Student: The target is a STAS/SEC14 domain-containing protein from Pseudomonadota, possibly just one domain of it: MGHTVFLSDCGRFVGCRVHEDVTIERARRFTEDTVAFGKARRITLFLYDVRGARNIETVFHNYRFANEDMARLNVNRAGSVAVVTDPDDHSHDFVETAVRNAGYDVRMFGDYDSAVCWLLTRQRPALGAQQ

The starting binder is a nanobody: EVQLVESGGGLVRAGGSLRLSCAASLRTSTFSIIGMGWFRQDPGKEREFVAAIRWSDGSISYPDSVKGRFTISKDNARNAVYLQMNNLKPEDTAVYYCAVLLFDRVSKTFPIYWGQGTQVTVSS

Modelled complex:
Amino acid sequence: MGHTVFLSDCGRFVGCRVHEDVTIERARRFTEDTVAFGKARRITLFLYDVRGARNIETVFHNYRFANEDMARLNVNRAGSVAVVTDPDDHSHDFVETAVRNAGYDVRMFGDYDSAVCWLLTRQRPALGAQQ
Amino acid sequence: EVQLVESGGGLVRAGGSLRLSCAASLRTSTFSIIGMGWFRQDPGKEREFVAAIRWSDGSISYPDSVKGRFTISKDNARNAVYLQMNNLKPEDTAVYYCAVLLFDRVSKTFPIYWGQGTQVTVSS
């Protein structure tokens, strides 16, 4: 089993735990599954837990993923994505930078609780109504 | 502003070896190299990934079709990559292209530059 998609206990974000090292084909698959799960529930907050999984894909394919595949997979540009990594795992750094540069709201965290905390602050206020 | 110079292609018999070389000439100081690699293309087909190396940590990737036969290496001082191709098979016949992915600090973009390509032909 390569990944597990779940609804958070609080019901406010969709999570994806990735169980194997990341290639572009695996990333397309788990992103597609996770995005579809969130769309069915009208959820725009996502958490990808890649602890224990390294990004073994080329920088060229990660660049294409950020700039082409995410759009093809209907990743919501208005949504927010937290990525949980092991603190010493730098293999995901480039893809985060490329995804952010492509206009997506993404951030990496060294622990799950910090990622959840940040993700829940990203819930967009209604246009002007709450601020 | 960026030029890639490839060399090392040619004709070899199946089982033989070739070594490809590629050097990037960076005319401006605002570029930094994110990674370099090799792709190949048969006429009428899409360009296929062959090997890549990440500049920051030296991480290397290959598709299954070339693992154990091809080795990519880099020379930071020359902004160069090399592809050692061993145990070549007829299906390795293609035009091989060098590529560099850069970060441009001024534009905040990630441009990709491609070499002209070098023919590798493996006869039965």
């Amino acid at each position: 089993m390569g990944h597990t998609v779940f609804l958070s206990d609080c019901g406010r974000f969709v999570g994806c735990r990735v169980h194997e090292d990341v290639t572009i084909e695996r990333a397309r698959r788990f992103t597609e599954d996770t995005v579809a799960f969130g769309k069915a529930r009208r959820i725009t907050l996502f958490l990808y837990d890649v602890r224990g999984a390294r990004n073994i894909e080329t920088v060229f394919h990660n660049y294409r993923f950020a700039n082409e595949d995410m759009a093809r997979l209907n990743v919501n540009r208005a949504g927010s994505v937290a990525v949980v990594t092991d603190p010493d795992d730098h293999s995901h750094d480039f893809v985060e930078t490329a995804v952010r540069n492509a206009g997506y709201d993404v951030r990496m965290f060294g622990d799950y609780d910090s990622a959840v905390c940040w993700l829940l602050t990203r819930q967009r206020p209604a246009l002007g109504a709450q601020q | 502003e960026v030029q890639l110079v490839e060399s090392g292609g040619g004709l070899v018999r199946a089982g033989g070896s070739l070594r490809l070389s590629c050097a990037a000439s960076l005319r401006t100081s605002t570029f930094s190299i994110i990674g370099m690699g090799w792709f190949r293309q048969d006429p009428g087909k899409e360009r296929e990934f062959v090997a890549a190396i990440r500049w920051s940590d030296g991480s290397i990737s290959y598709p299954d079709s070339v693992k154990g036969r091809f080795t990519i290496s880099k020379d930071n001082a020359r902004n160069a990559v090399y592809l050692q191709m061993n145990n070549l098979k007829p299906e390795d016949t293609a035009v091989y292209y060098c590529a560099v992915l850069l970060f441009d600090r001024v534009s905040k973009t990630f441009p990709i530059y491609w070499g002209q390509g070098t023919q590798v032909t493996v006869s039965s």

Where do they meet?

Tutor: The target offers helical residues, including Val59, Phe60, Tyr63 and Phe94, beside a loop running from Arg54 to Thr58. The binder uses all three CDR loops, plus framework Phe39 and Phe49. Numbering is sequential along each chain, not an antibody scheme. Every structure and outcome here is a computed prediction, and none is measured.

Student: The first mutant changes binder isoleucine 34 to valine and arginine 54 to asparagine. What happens?

Tutor: Together they are predicted to be harmless. In CDR1, valine still touches target Val59 and Phe94. In CDR2, asparagine stays against Val59 and adds a hydrogen bond to its backbone. With no net gain, the starting design remains the running best.

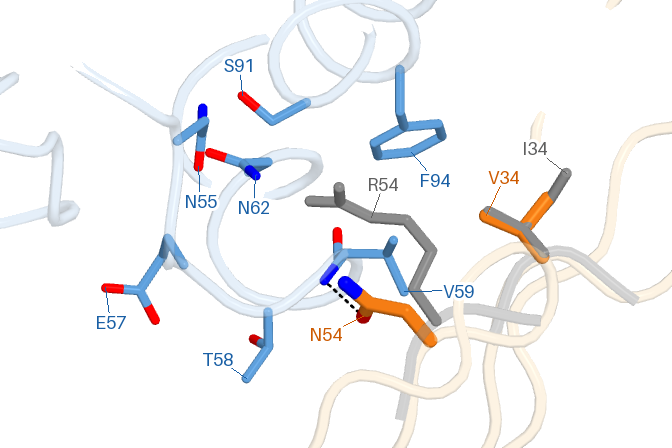
Isoleucine 34 to valine and arginine 54 to asparagine near target Val59 and Phe94, with old side chains gray, new ones orange and target residues blue. In every panel, a dashed line is a polar contact in that particular model; the text goes by what most predictions agree on, which may be fewer bonds.

Student: What about leucine 101 to phenylalanine, in CDR3?

Tutor: The predicted effect is negative. Leucine nestles among target Val59, Phe60, Tyr63 and Phe94, whereas the mutant has no reliable placement. A rigid ring may fit this hydrophobic cluster poorly.

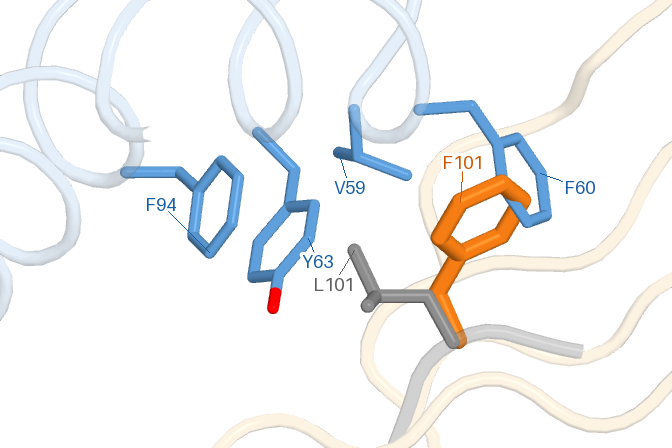
Leucine 101 to phenylalanine, overlaid on the earlier pose, with target Val59, Phe60, Tyr63 and Phe94.

Student: And alanine 99 to lysine, also in CDR3?

Tutor: The calculation is indifferent. Both residues touch target Phe60, lysine perhaps through its hydrocarbon stem. Alanine stays.

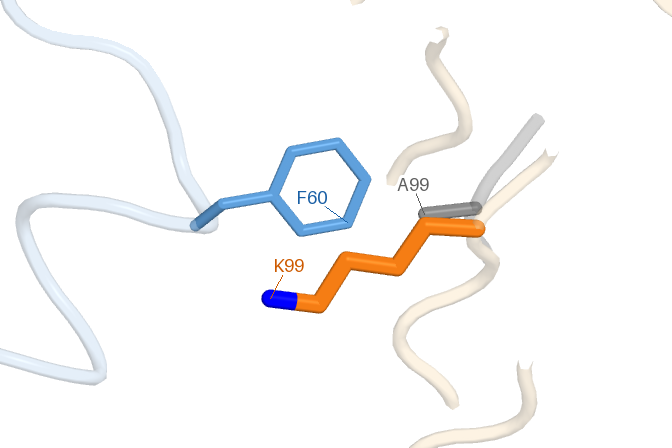
Alanine 99 to lysine beside target Phe60.

Student: Suppose we change isoleucine 34 to alanine.

Tutor: That is predicted to be harmful, and the binder's position becomes uncertain. Valine could still reach target Val59 and Phe94, but a lone methyl group is probably too short.

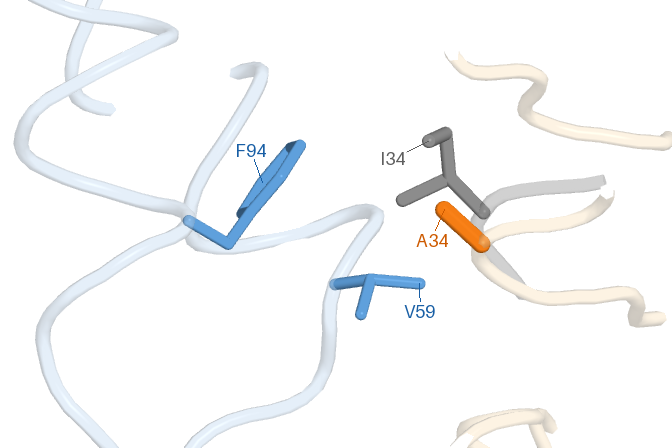
Isoleucine 34 to alanine near target Val59 and Phe94.

Student: How does serine 59 to leucine fare, in CDR2?

Tutor: It is predicted to stabilize the complex greatly. Serine has no consistent partner, while leucine rests against target Ile56, plausibly sheltering its greasy surface from water. Binder Arg54 also gains a hydrogen bond to the backbone of target Asn55, though it comes near the target's own Arg54, a like charge. This mutant becomes the running best.

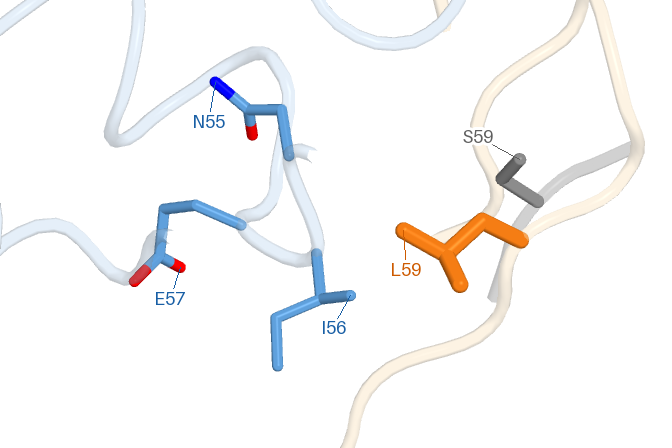
Serine 59 to leucine beside target Asn55, Ile56 and Glu57.

Student: What does glycine 35 to aspartate do, in CDR1?

Tutor: The calculation strongly disfavors it and finds no dependable binding arrangement. Glycine just grazes target Val59 and Phe60, so a charged side chain may be intruding on a tight, nonpolar spot.

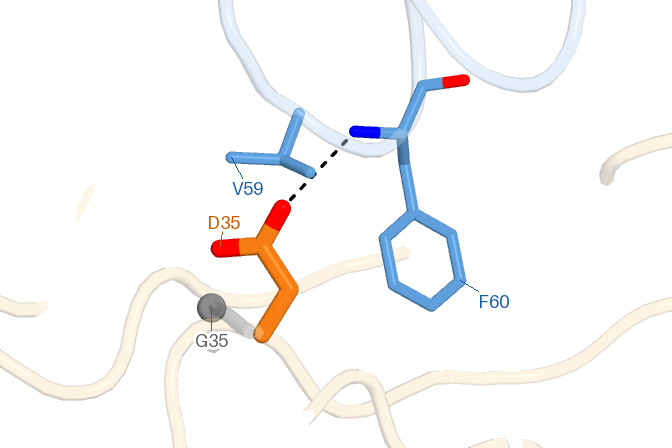
Glycine 35 to aspartate near target Val59 and Phe60.

Student: And serine 61 to arginine, in CDR2?

Tutor: The predicted effect is positive. Serine only brushes target Ile56 and Thr58. Arginine lies along Thr58, hydrogen-bonds to the Ile56 backbone and forms a salt bridge with Glu57. Its length and positive charge seem well matched to this loop, and it joins Leu59 in the running best.

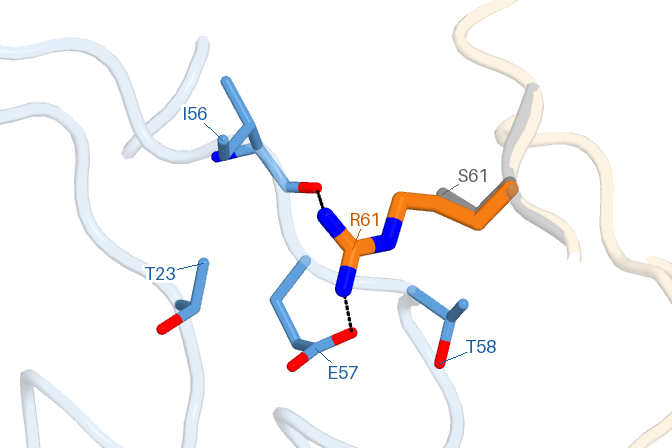
Serine 61 to arginine with target Thr23, Ile56, Glu57 and Thr58.

Student: What if leucine 59 goes to phenylalanine?

Tutor: That is predicted to be harmless, but no better. Either side chain covers target Ile56, suggesting that hydrophobic character matters more here than exact shape. Leucine is kept.

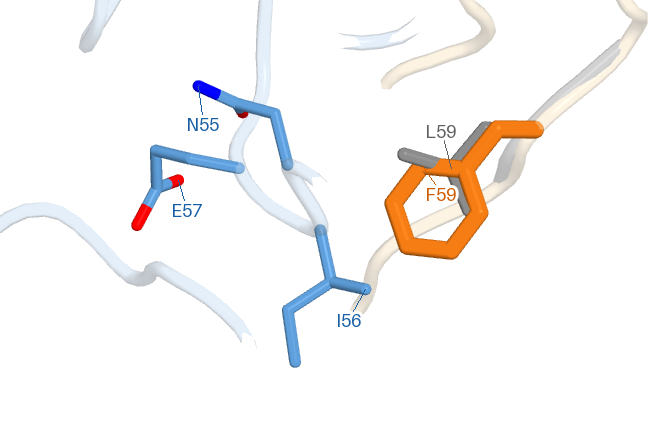
Leucine 59 to phenylalanine beside target Asn55, Ile56 and Glu57.

Student: How about leucine 101 to proline?

Tutor: It is predicted to destabilize the complex severely. Proline retains target Val59 and Phe60 but misses Tyr63 and Phe94, and binder Ile112 loses Tyr63 too. Binder Arg54 gains hydrogen bonds to target Asn55 and the Glu57 backbone, evidently not enough. Proline probably underfills the cluster and may distort CDR3.

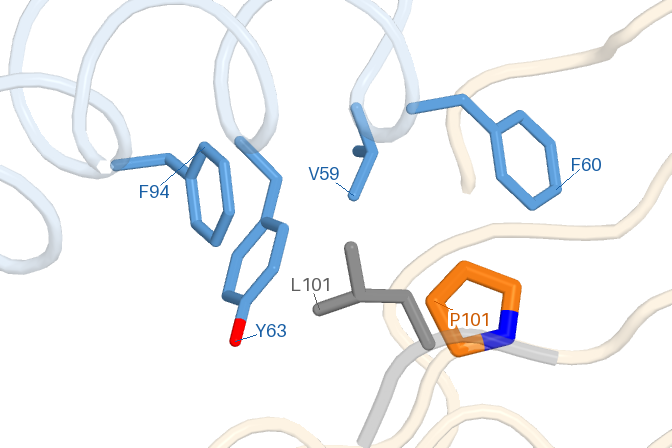
Leucine 101 to proline among target Val59, Phe60, Tyr63 and Phe94.

Student: Now take isoleucine 34 to valine together with arginine 61 to serine.

Tutor: The pair is disfavored by the calculation. Valine keeps target Val59 and Phe94, but serine gives up the Glu57 salt bridge and the Ile56 backbone bond, and scarcely reaches Thr58. That swap is the likelier cause, since it reverses a gain seen on its own.

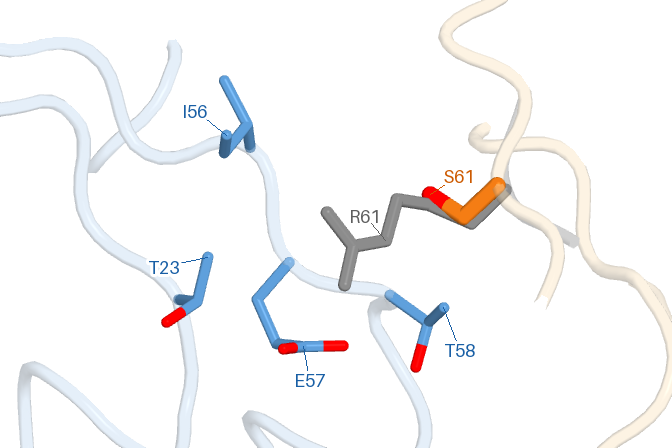
Arginine 61 to serine near target Ile56, Glu57 and Thr58.

Student: What about glycine 35 to tryptophan with lysine 108 to threonine?

Tutor: The predicted effect is strongly negative. Beforehand, binder Gly35 skims target Val59 and Phe60, and the backbone of Lys108, in CDR3, hydrogen-bonds to target Asn101. Afterward, the binder cannot be placed with confidence. Crowding by tryptophan is plausible, but this mutant alone cannot separate the swaps.

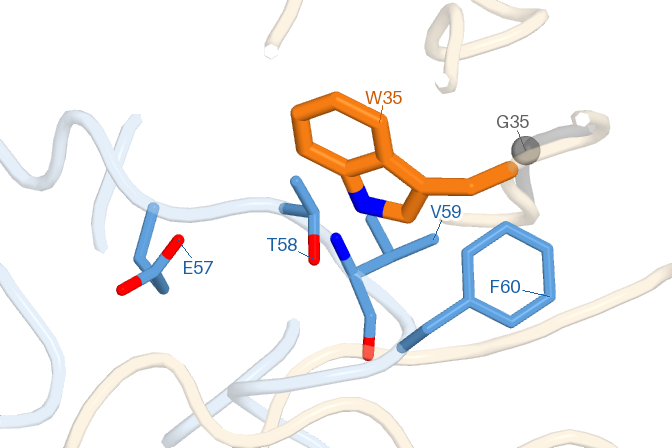
Glycine 35 to tryptophan, overlaid on the earlier pose, near target Thr58, Val59 and Phe60.

Student: And phenylalanine 110 to leucine with proline 111 to glycine, both in CDR3?

Tutor: These are predicted to be helpful, and both enter the running best. Leucine meets the same target residues as phenylalanine: Tyr63, Phe94, Thr97, Ala98 and Asn101. Position 111 has no lasting contact either way, but binder Phe103 now reaches target Thr97. The loop may settle more comfortably, though neither swap can take the credit alone.

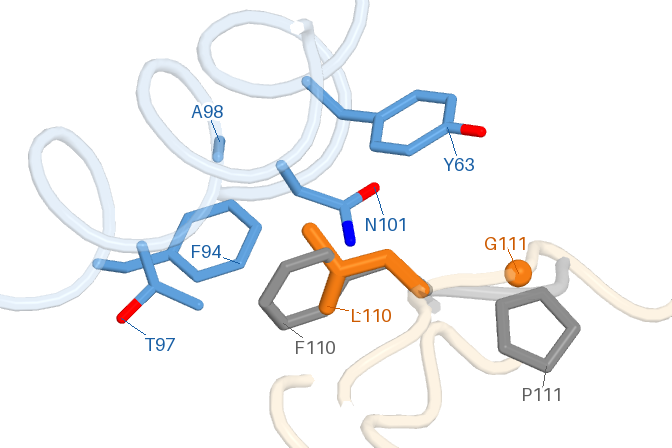
Phenylalanine 110 to leucine and proline 111 to glycine, with target Tyr63, Phe94, Thr97, Ala98 and Asn101.

Student: What comes of glycine 35 to glutamate?

Tutor: It is predicted to be very harmful. Glutamate presses against target Thr58, Val59 and Phe60, hydrogen-bonding to the backbones of the latter two, and the binder's Leu110 backbone bonds to target Asn101. However, binder Arg54 loses its bond to Asn55, Leu59 leaves Ile56, and Phe103 leaves Thr97. As with aspartate and tryptophan, a side chain here seems to disturb the surrounding fit.

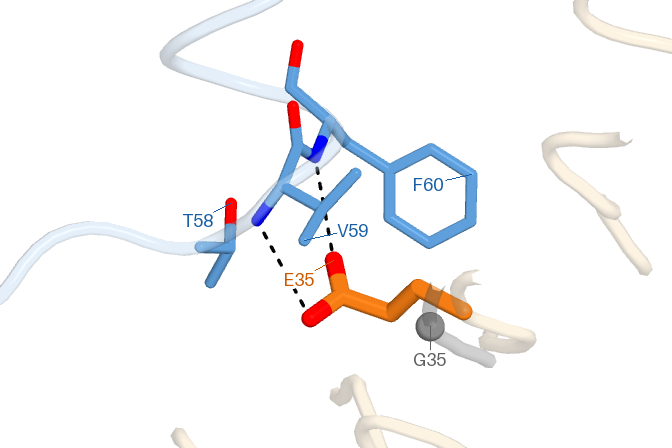
Glycine 35 to glutamate against target Thr58, Val59 and Phe60.

Student: And lysine 108 to threonine by itself?

Tutor: The predicted effect is neutral, so lysine stays. The hydrogen bond to target Asn101 uses the binder's backbone and survives the swap. This points to tryptophan as the trouble in the earlier pair.

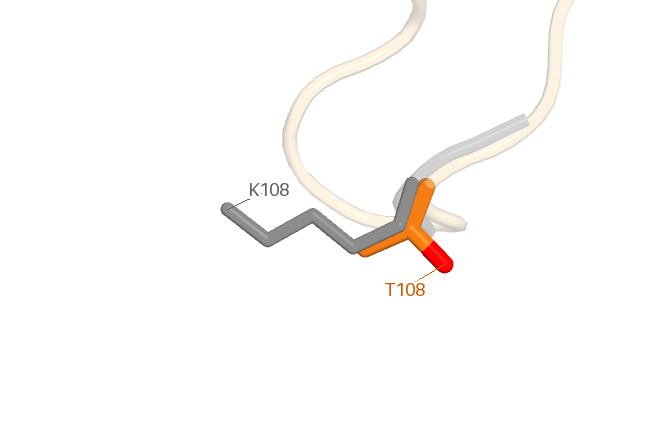
Lysine 108 to threonine, with no target residue near enough to be drawn.

Student: How does binder arginine 54 to lysine turn out?

Tutor: The calculation heavily disfavors it. Lysine keeps target Val59 but loses Ser91 and the Asn55 backbone bond, while binder Phe103 slips off target Thr97. The charge is unchanged, so arginine's reach and broad hydrogen-bonding tip probably matter. Asparagine was tolerated in the first mutant, but that was before the Asn55 bond appeared, and it made a backbone bond of its own.

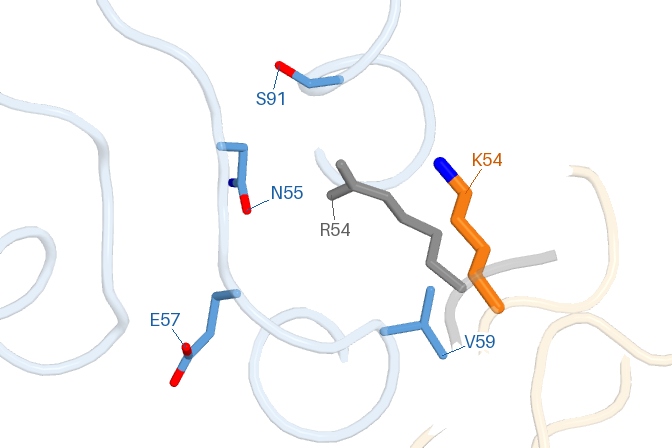
Arginine 54 to lysine near target Asn55, Glu57, Val59 and Ser91.

Student: What about threonine 109 to glutamate, in CDR3?

Tutor: It is predicted to be harmless. Both residues only skirt target Asn101, so the new charge probably faces water. Threonine is retained.

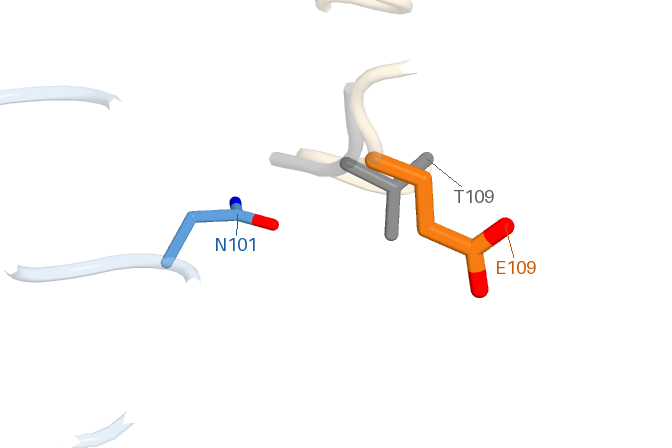
Threonine 109 to glutamate near target Asn101.

Student: Suppose we change leucine 59 to proline.

Tutor: The complex is predicted to be greatly destabilized. Proline abandons target Ile56, binder Arg54 loses its Asn55 bond, and Arg61 loses both its Ile56 bond and its Thr58 contact. New contacts, from binder Arg61 to target Thr23 and from the Leu110 backbone to Asn101, do not compensate. Proline's constrained backbone may bend CDR2 out of register.

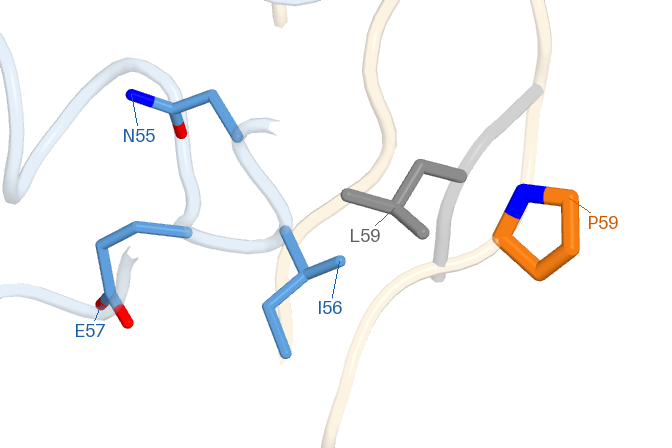
Leucine 59 to proline beside target Asn55, Ile56 and Glu57.

Student: And arginine 61 to glycine with leucine 110 to tyrosine?

Tutor: The predicted effect is sharply negative. Glycine forfeits arginine's hold on target Ile56 and Glu57, leaving a faint touch on Thr58. Tyrosine keeps leucine's partners, but binder Phe103 loses target Thr97. Removing arginine probably costs something, given the serine mutants, but tyrosine's share is unknown.

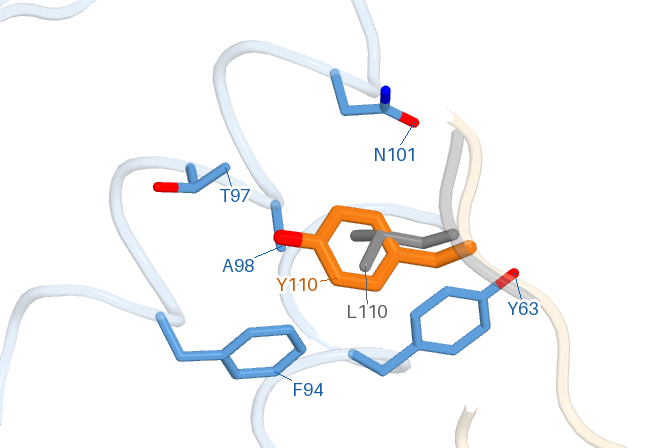
Leucine 110 to tyrosine with target Tyr63, Phe94, Thr97, Ala98 and Asn101.

Student: Which design comes out best overall?

Tutor: The one carrying serine 59 to leucine, serine 61 to arginine, phenylalanine 110 to leucine and proline 111 to glycine. The calculation strongly favors it over the start and is confident of its interface.

Its sequence is: EVQLVESGGGLVRAGGSLRLSCAASLRTSTFSIIGMGWFRQDPGKEREFVAAIRWSDGLIRYPDSVKGRFTISKDNARNAVYLQMNNLKPEDTAVYYCAVLLFDRVSKTLGIYWGQGTQVTVSS

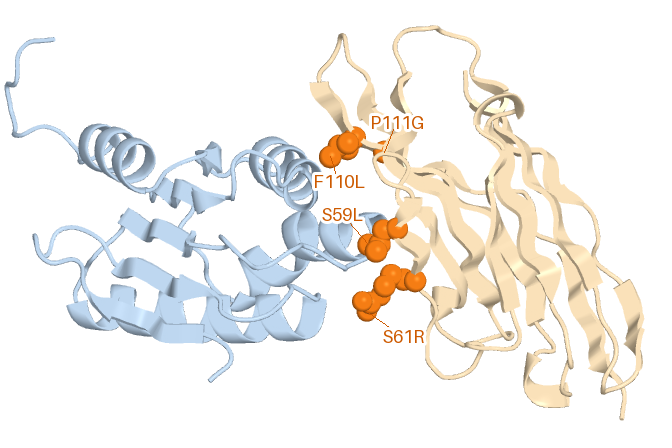
The final complex, with the target pale blue, the binder pale orange and the side chains that differ from the start as orange spheres.

Student: So what does this target want from a binder?

Tutor: The predictions favor a snug hydrophobic cover for target Val59, Phe60, Tyr63 and Phe94. On the binder, that means leucine at 101 and isoleucine or perhaps valine at 34, supported by Phe39, Ala52 and Ile112. Leucine at 110, paired with glycine at 111, suits the patch extending to target Thr97 and Asn101.

Along the target's loop, they favor leucine or phenylalanine at binder position 59 for Ile56, arginine at 61 for Glu57, and arginine at 54 for the Asn55 backbone. Binder positions 99, 108 and 109 tolerate the swaps tried.

They disfavor replacing binder Gly35 with anything acidic or bulky, and also alanine at 34, lysine at 54, small residues at 61, phenylalanine at 101, and proline at 59 or 101. New contacts appear worthwhile only when the rest of the interface stays in place.